Student: The target is a DUF6916 domain-containing protein from Azospirillaceae.

Target sequence: MLDIVTRDMFFPHLDKKWVLEDGGGGYLELTLVKADPMHRTKIALVQRMPFLLIFRGPSDKIANEGTYNLSHPIVGTIEGVNVVPTMDLMDPDYPGARYYQVIFC

Starting antibody Fv, each chain numbered sequentially: VH: DVQLQESGPSLVKPSQTLSLTCSVTGDSISRDFWSWIRKFPGNRLEYMGYVFSEEIKYYNPSLKSRISITRDTSKNQYYLDLNSVTTEDTATYYCANSSFDYWGQGTLVTVSA VL: DIVLTQSPATLSVTPGNSVSLSCRASQSLDKLLHWYQQKSHESPRLLIKAVSQRASGIPSRFSGSGSGTDFTLSINSVETEDFGMYFCQQDYDDYATFGGGTKLEIK

Predicted structure:
């Protein structure tokens, strides 16, 4: 599953709501704010273009670094996604928001 | 792996509420989005909406405030309520998961006086 | 709302011949166009995801193509098991819409 996921599954859904689910019924609603290619000059053993996702979350609920299920109502659910808290993007419209990154290599 | 099964009445009178249940096995409904879709006698499919939780839902604007989709995680079921039905609501109703990888077998509901 | 218009409504074909089914969108969908097959008395089944990606277990005689607003499902050398309804579906928004369907029937 993870190795067939591409940036194109996410890019059309910028600014849309996604859900991070922890396997135990806990969940966090996130907004996809970046879906950027990670340029790679060597081909080597990688079968897909690497990419970075950044999600914006609420200020009052935190997801720790870990493995989660990432869901969209129509795109579907991607299991076993490694999610890492990252730097605030300093968006004046979303003060105190928390940000999370997901990298697909 | 995941299986869905619709249940409910096959005949509903106009102006009544159509209520259907989708029973899910093979996974917990708390871990995905769950949808209702219907197919009209002319083979047209209409996406009705989805539910993830009490606060995360979507309803097709064409159904306005007539539709409600809810869930009960303790029973691993989710539900469709469609109010004030007319004969134009006669259709086969399907439940499905988020990416439509898994569908129920469908249940025909006829709205007739 | 995004409208998907499928044509023709009915397509009659002799087994062994090839056909193409059309889906036209009211706005550009990027690659967010999918194809489903529904045989009589069965639930819809995913055939093609994201314009051209065959779903697991789908025969290579099925292929998808297109860009922008115009999309095509091609069936090379139709078999008797292929008769039924075919729907396109978009997920460009946070909800889906389906095309009106094309019925593939034996000539």
């Amino acid at each position: 599953m993870l190795d067939i996921v591409t940036r194109d599954m996410f890019f059309p859904h910028l600014d849309k709501k996604w859900v991070l689910e922890d396997g135990g019924g806990g969940y966090l609603e996130l907004t996809l704010v970046k879906a950027d290619p990670m340029h790679r000059t060597k081909i080597a053993l990688v079968q897909r273009m690497p990419f970075l996702l950044i999600f914006r979350g609420p200020s009052d609920k935190i997801a720790n670094e870990g493995t989660y299920n990432l869901s969209h109502p129509i795109v579907g659910t991607i299991e076993g996604v490694n999610v890492v808290p990252t730097m605030d993007l300093m968006d004046p419209d979303y003060p105190g928001a928390r940000y999370y990154q997901v990298i697909f290599c | 792996d995941v299986q869905l099964q619709e249940s409910g009445p096959s005949l509903v009178k106009p102006s009544q509420t159509l209520s259907l249940t989708c029973s899910v096995t093979g996974d917990s409904i708390s871990r995905d989005f769950w949808s209702w879709i219907r197919k009209f006698p002319g083979n047209r499919l209409e996406y009705m909406g989805y539910v993830f939780s009490e606060e995360i839902k979507y309803y097709n604007p064409s159904l306005k405030s007539r539709i409600s989709i809810t869930r009960d995680t303790s029973k691993n079921q989710y539900y469709l309520d469609l109010n004030s039905v007319t004969t134009e609501d006669t259709a086969t109703y399907y439940c499905a998961n988020s990416s439509f990888d898994y569908w129920g077998q469908g249940t025909l509901v006829t709205v007739s006086a | 709302d995004i409208v998907l218009t499928q044509s023709p409504a009915t397509l009659s074909v002799t087994p062994g011949n090839s056909v193409s089914l059309s889906c036209r969108a009211s706005q550009s969908l990027d690659k967010l166009l999918h194809w489903y097959q529904q045989k009589s008395h069965e639930s819809p089944r995913l055939l093609i995801k994201a314009v051209s990606q065959r779903a697991s277990g789908i025969p290579s005689r099925f292929s998808g193509s297109g860009s922008g607003t115009d999309f095509t499902l091609s069936i090379n050398s139709v078999e008797t098991e292929d008769f039924g309804m075919y729907f396109c579906q978009q997920d460009y928004d946070d909800y889906a819409t389906f095309g009106g369907g094309t019925k593939l029937e034996i000539k």

The structures and outcomes here are computed predictions, untested by experiment.

Is H:Phe33Leu predicted to strengthen or weaken binding?

Tutor: Predicted to weaken it greatly. In the first heavy-chain loop, H:Phe33 lies against target Val19, Ser71, His72 and Pro73. With leucine, no reliable binding arrangement emerges. The patch probably needs a broad, flat ring.

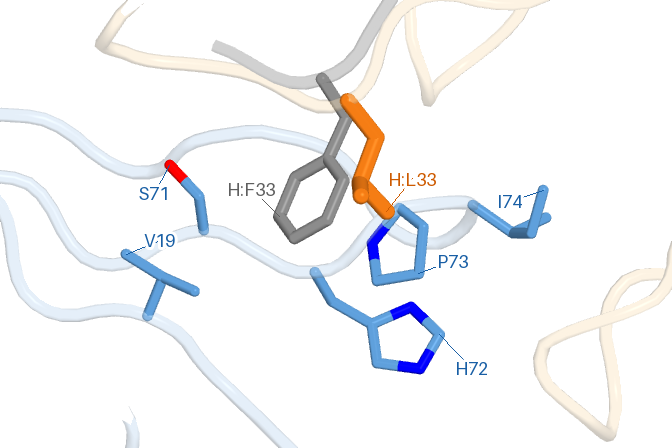
H:Phe33Leu overlaid on the parent pose near target Val19 and Ser71 to Ile74, with the old side chain gray, the new orange and the target blue. Throughout, dashed lines are the polar contacts of just the one model drawn; the text counts only contacts that most of the models share.

Student: Does H:Arg31Leu + L:Asp91Ile make a better binder?

Tutor: No, a much worse one is predicted. H:Arg31 rests on target Glu21 and hydrogen-bonds to the Gly23 backbone, while L:Asp91, in the third light-chain loop, touches target Ile74. Both become hydrophobic, and the mutant's placement is uncertain. Losing a positive charge beside a glutamate could hurt, but either change may be responsible.

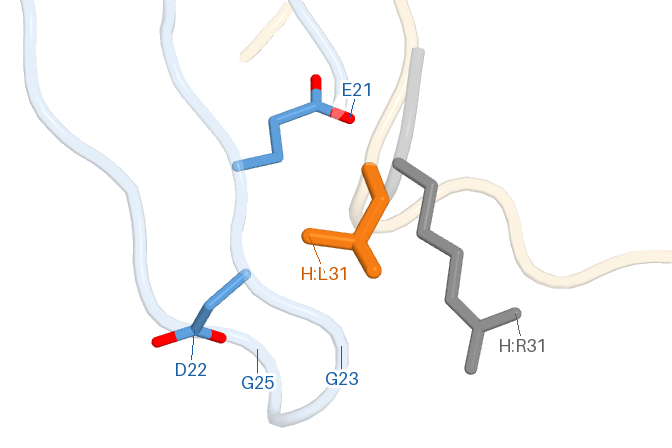
H:Arg31Leu near target Glu21, Asp22 and Gly23.

Student: How would binding shift with H:Phe33Leu + H:Ser98Tyr?

Tutor: It would likely weaken sharply, with no dependable pose. H:Ser98, in the third heavy-chain loop, sits against target Pro73 and Gly76. The leucine was already damaging alone, so we learn only that tyrosine here doesn't rescue it.

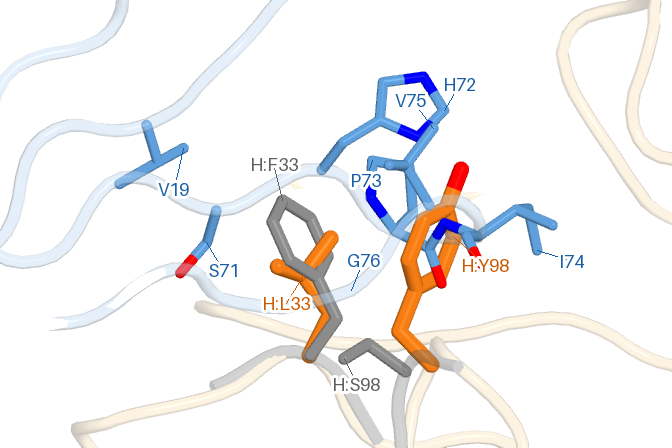
H:Phe33Leu + H:Ser98Tyr overlaid on the parent pose near target Val19 and Ser71 to Gly76.

Student: Is H:Phe52Tyr deleterious to binding?

Tutor: Yes, it is predicted to be. H:Phe52, in the second heavy-chain loop, covers target Val19, Glu21 and Tyr27. Tyrosine keeps Val19 and Tyr27 but loses Glu21, and H:Ser98 leaves target Gly76. Despite new contacts with target Gly23 and Pro12 elsewhere, the added hydroxyl seems to disturb the fit.

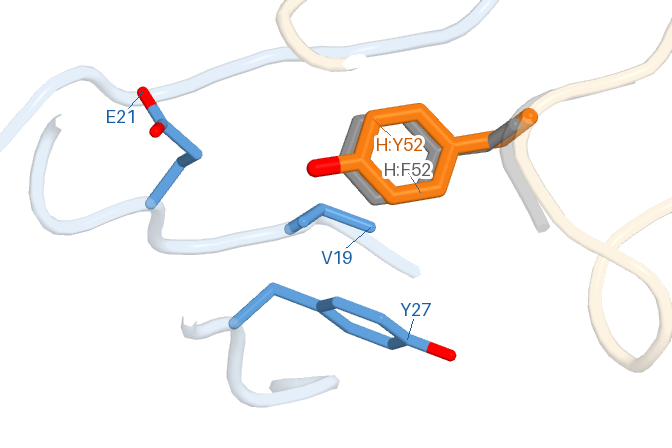
H:Phe52Tyr with target Val19, Glu21 and Tyr27.

Student: Would H:Ser98Tyr + L:Asp91Thr lose grip on the target?

Tutor: Yes, its predicted grip loosens greatly. The original residues meet target Pro73, Ile74 and Gly76, but the mutant finds no convincing position. Tyrosine may be too bulky so close to this loop, though the threonine could also be at fault.

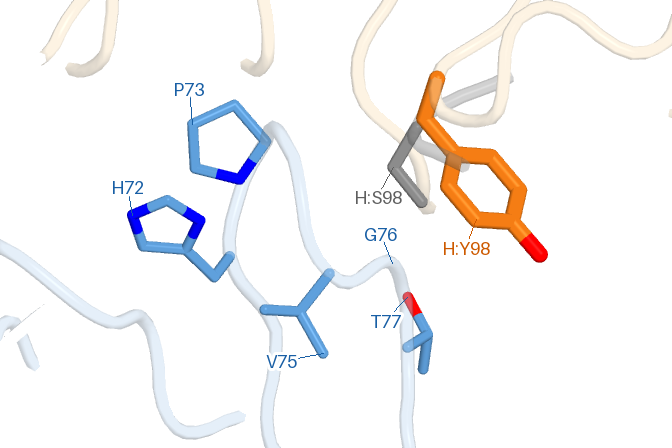
H:Ser98Tyr beside target His72, Pro73 and Gly76.

Student: How would H:Ser53Gln + H:Ser98Ile change the interaction?

Tutor: It is expected to weaken it severely. H:Ser53 nestles against target Tyr27 and hydrogen-bonds to it. With both serines enlarged, the complex cannot be modelled reliably. Crowding is plausible at either site.

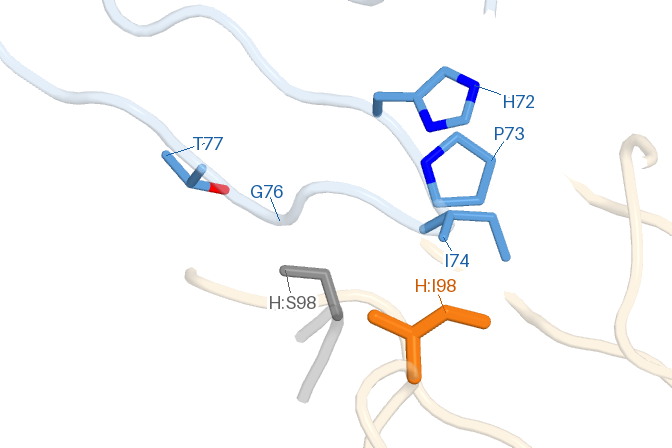
H:Ser98Ile beside target Pro73, Ile74 and Gly76.

Student: Is H:Arg31Lys + L:Tyr92Ile predicted to strengthen or weaken binding?

Tutor: Predicted to strengthen it. Lysine keeps the positive charge, trading arginine's contacts with target Glu21 and Gly23 for a backbone hydrogen bond to target Ser71. L:Tyr92 had no lasting contact, and isoleucine only grazes target Lys16. Nearby, L:Asp94 gains a hydrogen bond to target His13 and settles against His72, so some benefit may be indirect. Neither change can be credited alone, and both enter the parent sequence.

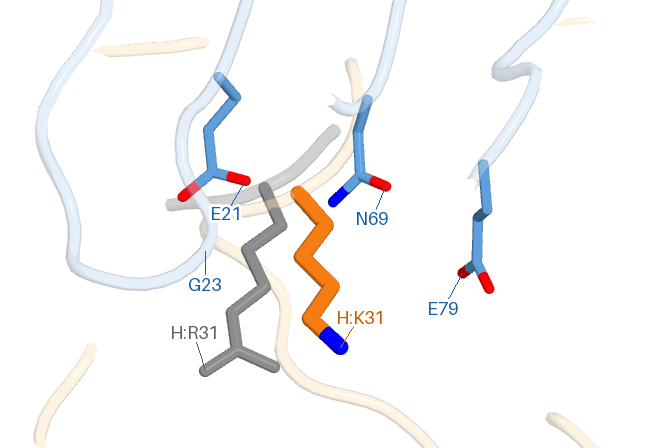
H:Arg31Lys among target Glu21, Gly23, Asn69 and Glu79.

Student: Does H:Lys31Asp + L:Gln53Ser make a better binder?

Tutor: No, a far worse one in the prediction. Aspartate loses the bond to target Ser71 and brings negative charge close to target Glu21, while L:Asp94 loses its new histidine contacts. Position L:53, in the second light-chain loop, makes no regular contact before or after, so repulsion at H:31 is the likelier cause.

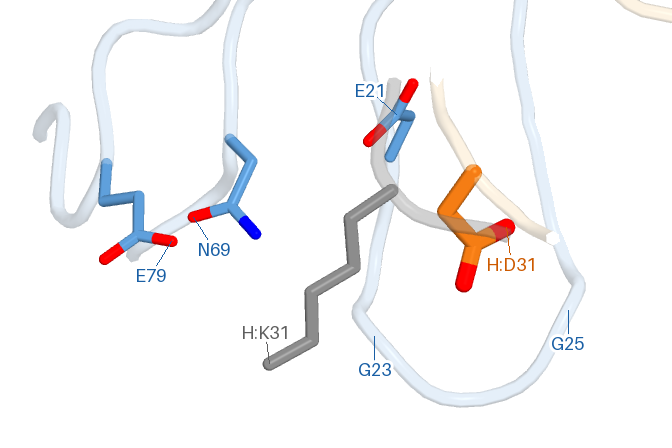
H:Lys31Asp near target Glu21 and Glu79.

Student: How would binding shift with H:Ser53Asp?

Tutor: It would likely weaken a great deal. Aspartate still hydrogen-bonds to target Tyr27 but no longer packs against it. The bonds from H:Lys31 to target Ser71 and L:Asp94 to target His13 disappear, as does H:Phe100's contact with target Ile74. A charged group probably fits poorly here and unsettles the wider interface.

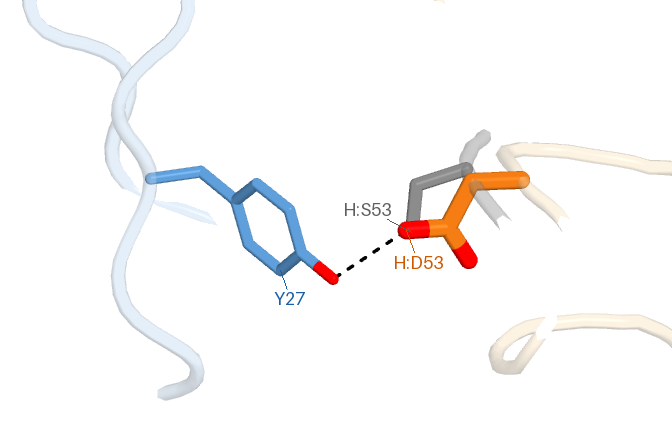
H:Ser53Asp beside target Tyr27.

Student: Is H:Asp32Tyr + L:Asp94Asn deleterious?

Tutor: Yes, strongly so in the prediction. Tyrosine replaces aspartate's hydrogen bond to target Thr77 with packing, and bonds to target Glu79 instead. L:Asp94 was hydrogen-bonded to target His13 and His72 and lay against Lys16, whereas asparagine merely brushes Lys16, Pro73 and Ile74. That pocket of histidines and lysine may want a negative charge, although the tyrosine could share the blame.

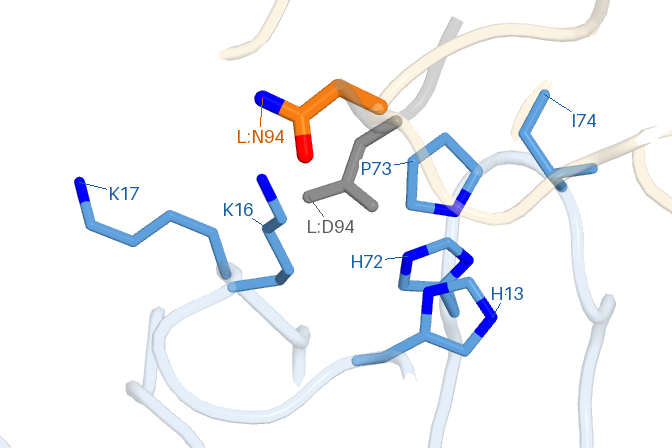
L:Asp94Asn among target His13, Lys16 and His72.

Student: Would H:Lys31Arg + H:Phe33Ile lose grip?

Tutor: Yes, its modelled grip loosens drastically, leaving no trustworthy pose. H:Lys31 had bonded to target Ser71, but arginine was tolerated in the starting design. Suspicion falls mainly on isoleucine, which, like leucine, lacks the ring that covers target Val19 and Pro73.

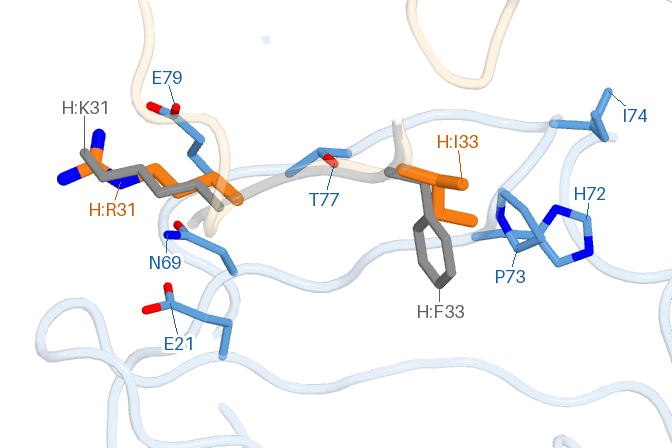
H:Lys31Arg + H:Phe33Ile overlaid on the parent pose near target Glu21, His72, Pro73 and Glu79.

Student: How would H:Asp32Asn + H:Ser99Pro change the interaction?

Tutor: It is predicted to strengthen it. Asparagine keeps the hydrogen bond to target Thr77, adds packing there and removes a negative charge near an acidic surface. Proline gives up serine's backbone bond to target Ile74 and leans on Val75, while H:Ser98 gains a bond to the target Pro73 backbone. Charge relief and a stiffer loop could both contribute. The pair joins the parent sequence.

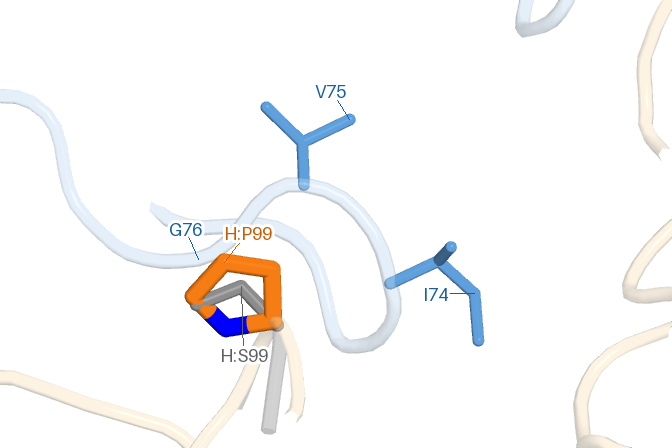
H:Ser99Pro beside target Ile74, Val75 and Gly76.

Student: Is L:Ala96Tyr predicted to strengthen or weaken binding?

Tutor: Predicted to weaken it. Alanine had no persistent contact, while tyrosine reaches target Ile74. H:Ser98 gains bonds to the target His72 and Gly76 backbones, though H:Asn32 stops packing on target Thr77. These contacts don't readily explain the decline.

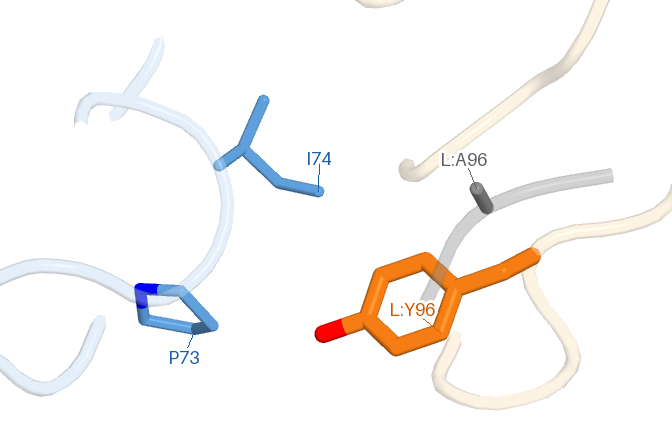
L:Ala96Tyr near target Pro73 and Ile74.

Student: Does L:Leu32Gln make a better binder?

Tutor: Yes, it is predicted to. In the first light-chain loop, leucine touched target Pro12 and His13. Glutamine keeps only Pro12, and L:Asp93 forms a salt bridge with target Lys16. A polar side chain may suit this edge and let the neighboring acidic loop settle. The change enters the parent sequence.

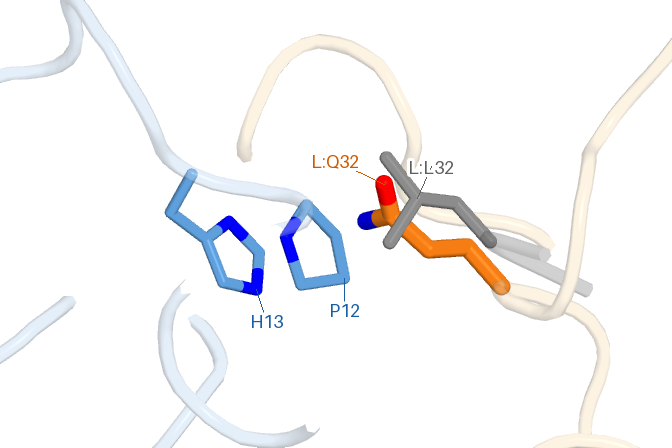
L:Leu32Gln beside target Pro12 and His13.

Student: How would binding shift with L:Asp91Tyr + L:Ala96Tyr?

Tutor: It would likely weaken. L:Asp91 touched only target Ile74, and tyrosine adds His13 and His72. L:Tyr96 reaches Ile74 and bonds to the target Pro73 backbone. However, L:Asp94 loses its bonds to both histidines and its contact with target Lys16. The rings may displace it, though L:Ala96Tyr was unfavorable alone too. The parent sequence stays.

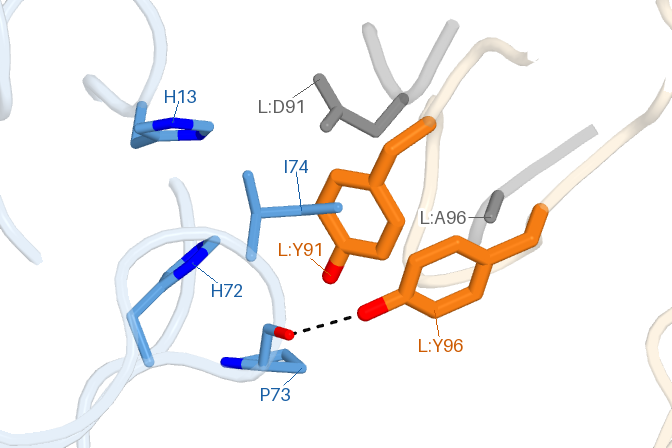
L:Asp91Tyr + L:Ala96Tyr around target His13, His72, Pro73 and Ile74.

Student: Which design comes out best?

Tutor: The one carrying H:Arg31Lys + H:Asp32Asn + H:Ser99Pro + L:Leu32Gln + L:Tyr92Ile. It is predicted to bind far better than the start, with a confidently modelled interface.

Its sequence: VH: DVQLQESGPSLVKPSQTLSLTCSVTGDSISKNFWSWIRKFPGNRLEYMGYVFSEEIKYYNPSLKSRISITRDTSKNQYYLDLNSVTTEDTATYYCANSPFDYWGQGTLVTVSA VL: DIVLTQSPATLSVTPGNSVSLSCRASQSLDKQLHWYQQKSHESPRLLIKAVSQRASGIPSRFSGSGSGTDFTLSINSVETEDFGMYFCQQDIDDYATFGGGTKLEIK

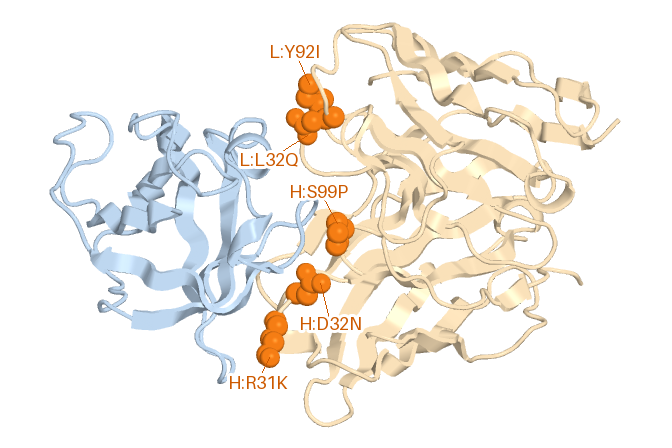
The final complex, with the target pale blue, the binder pale orange and the changed side chains as orange spheres.

Student: What does this target want from a binder?

Tutor: The predictions favor phenylalanines at H:33 and H:52, covering target Val19, Pro73 and Tyr27, with small serines at H:53 and H:98. Toward target Glu21, Thr77 and Glu79, they favor a positive H:Lys31, which ends up salt-bridged to Glu79, and a neutral H:Asn32. Target His13, Lys16 and His72 suit the acidic L:Asp93 and L:Asp94, with polar L:Gln32 nearby. H:Pro99 and L:Ile92 belong to the favored set, although, like the changes at H:31 and H:32, their separate worth is unknown.

They disfavor aliphatic replacements at H:33, a hydroxyl at H:52, negative charge at H:31 or H:53, and probably bulk at H:98. Extra tyrosines around target Ile74 are also best avoided, since they add contacts yet lower predicted binding.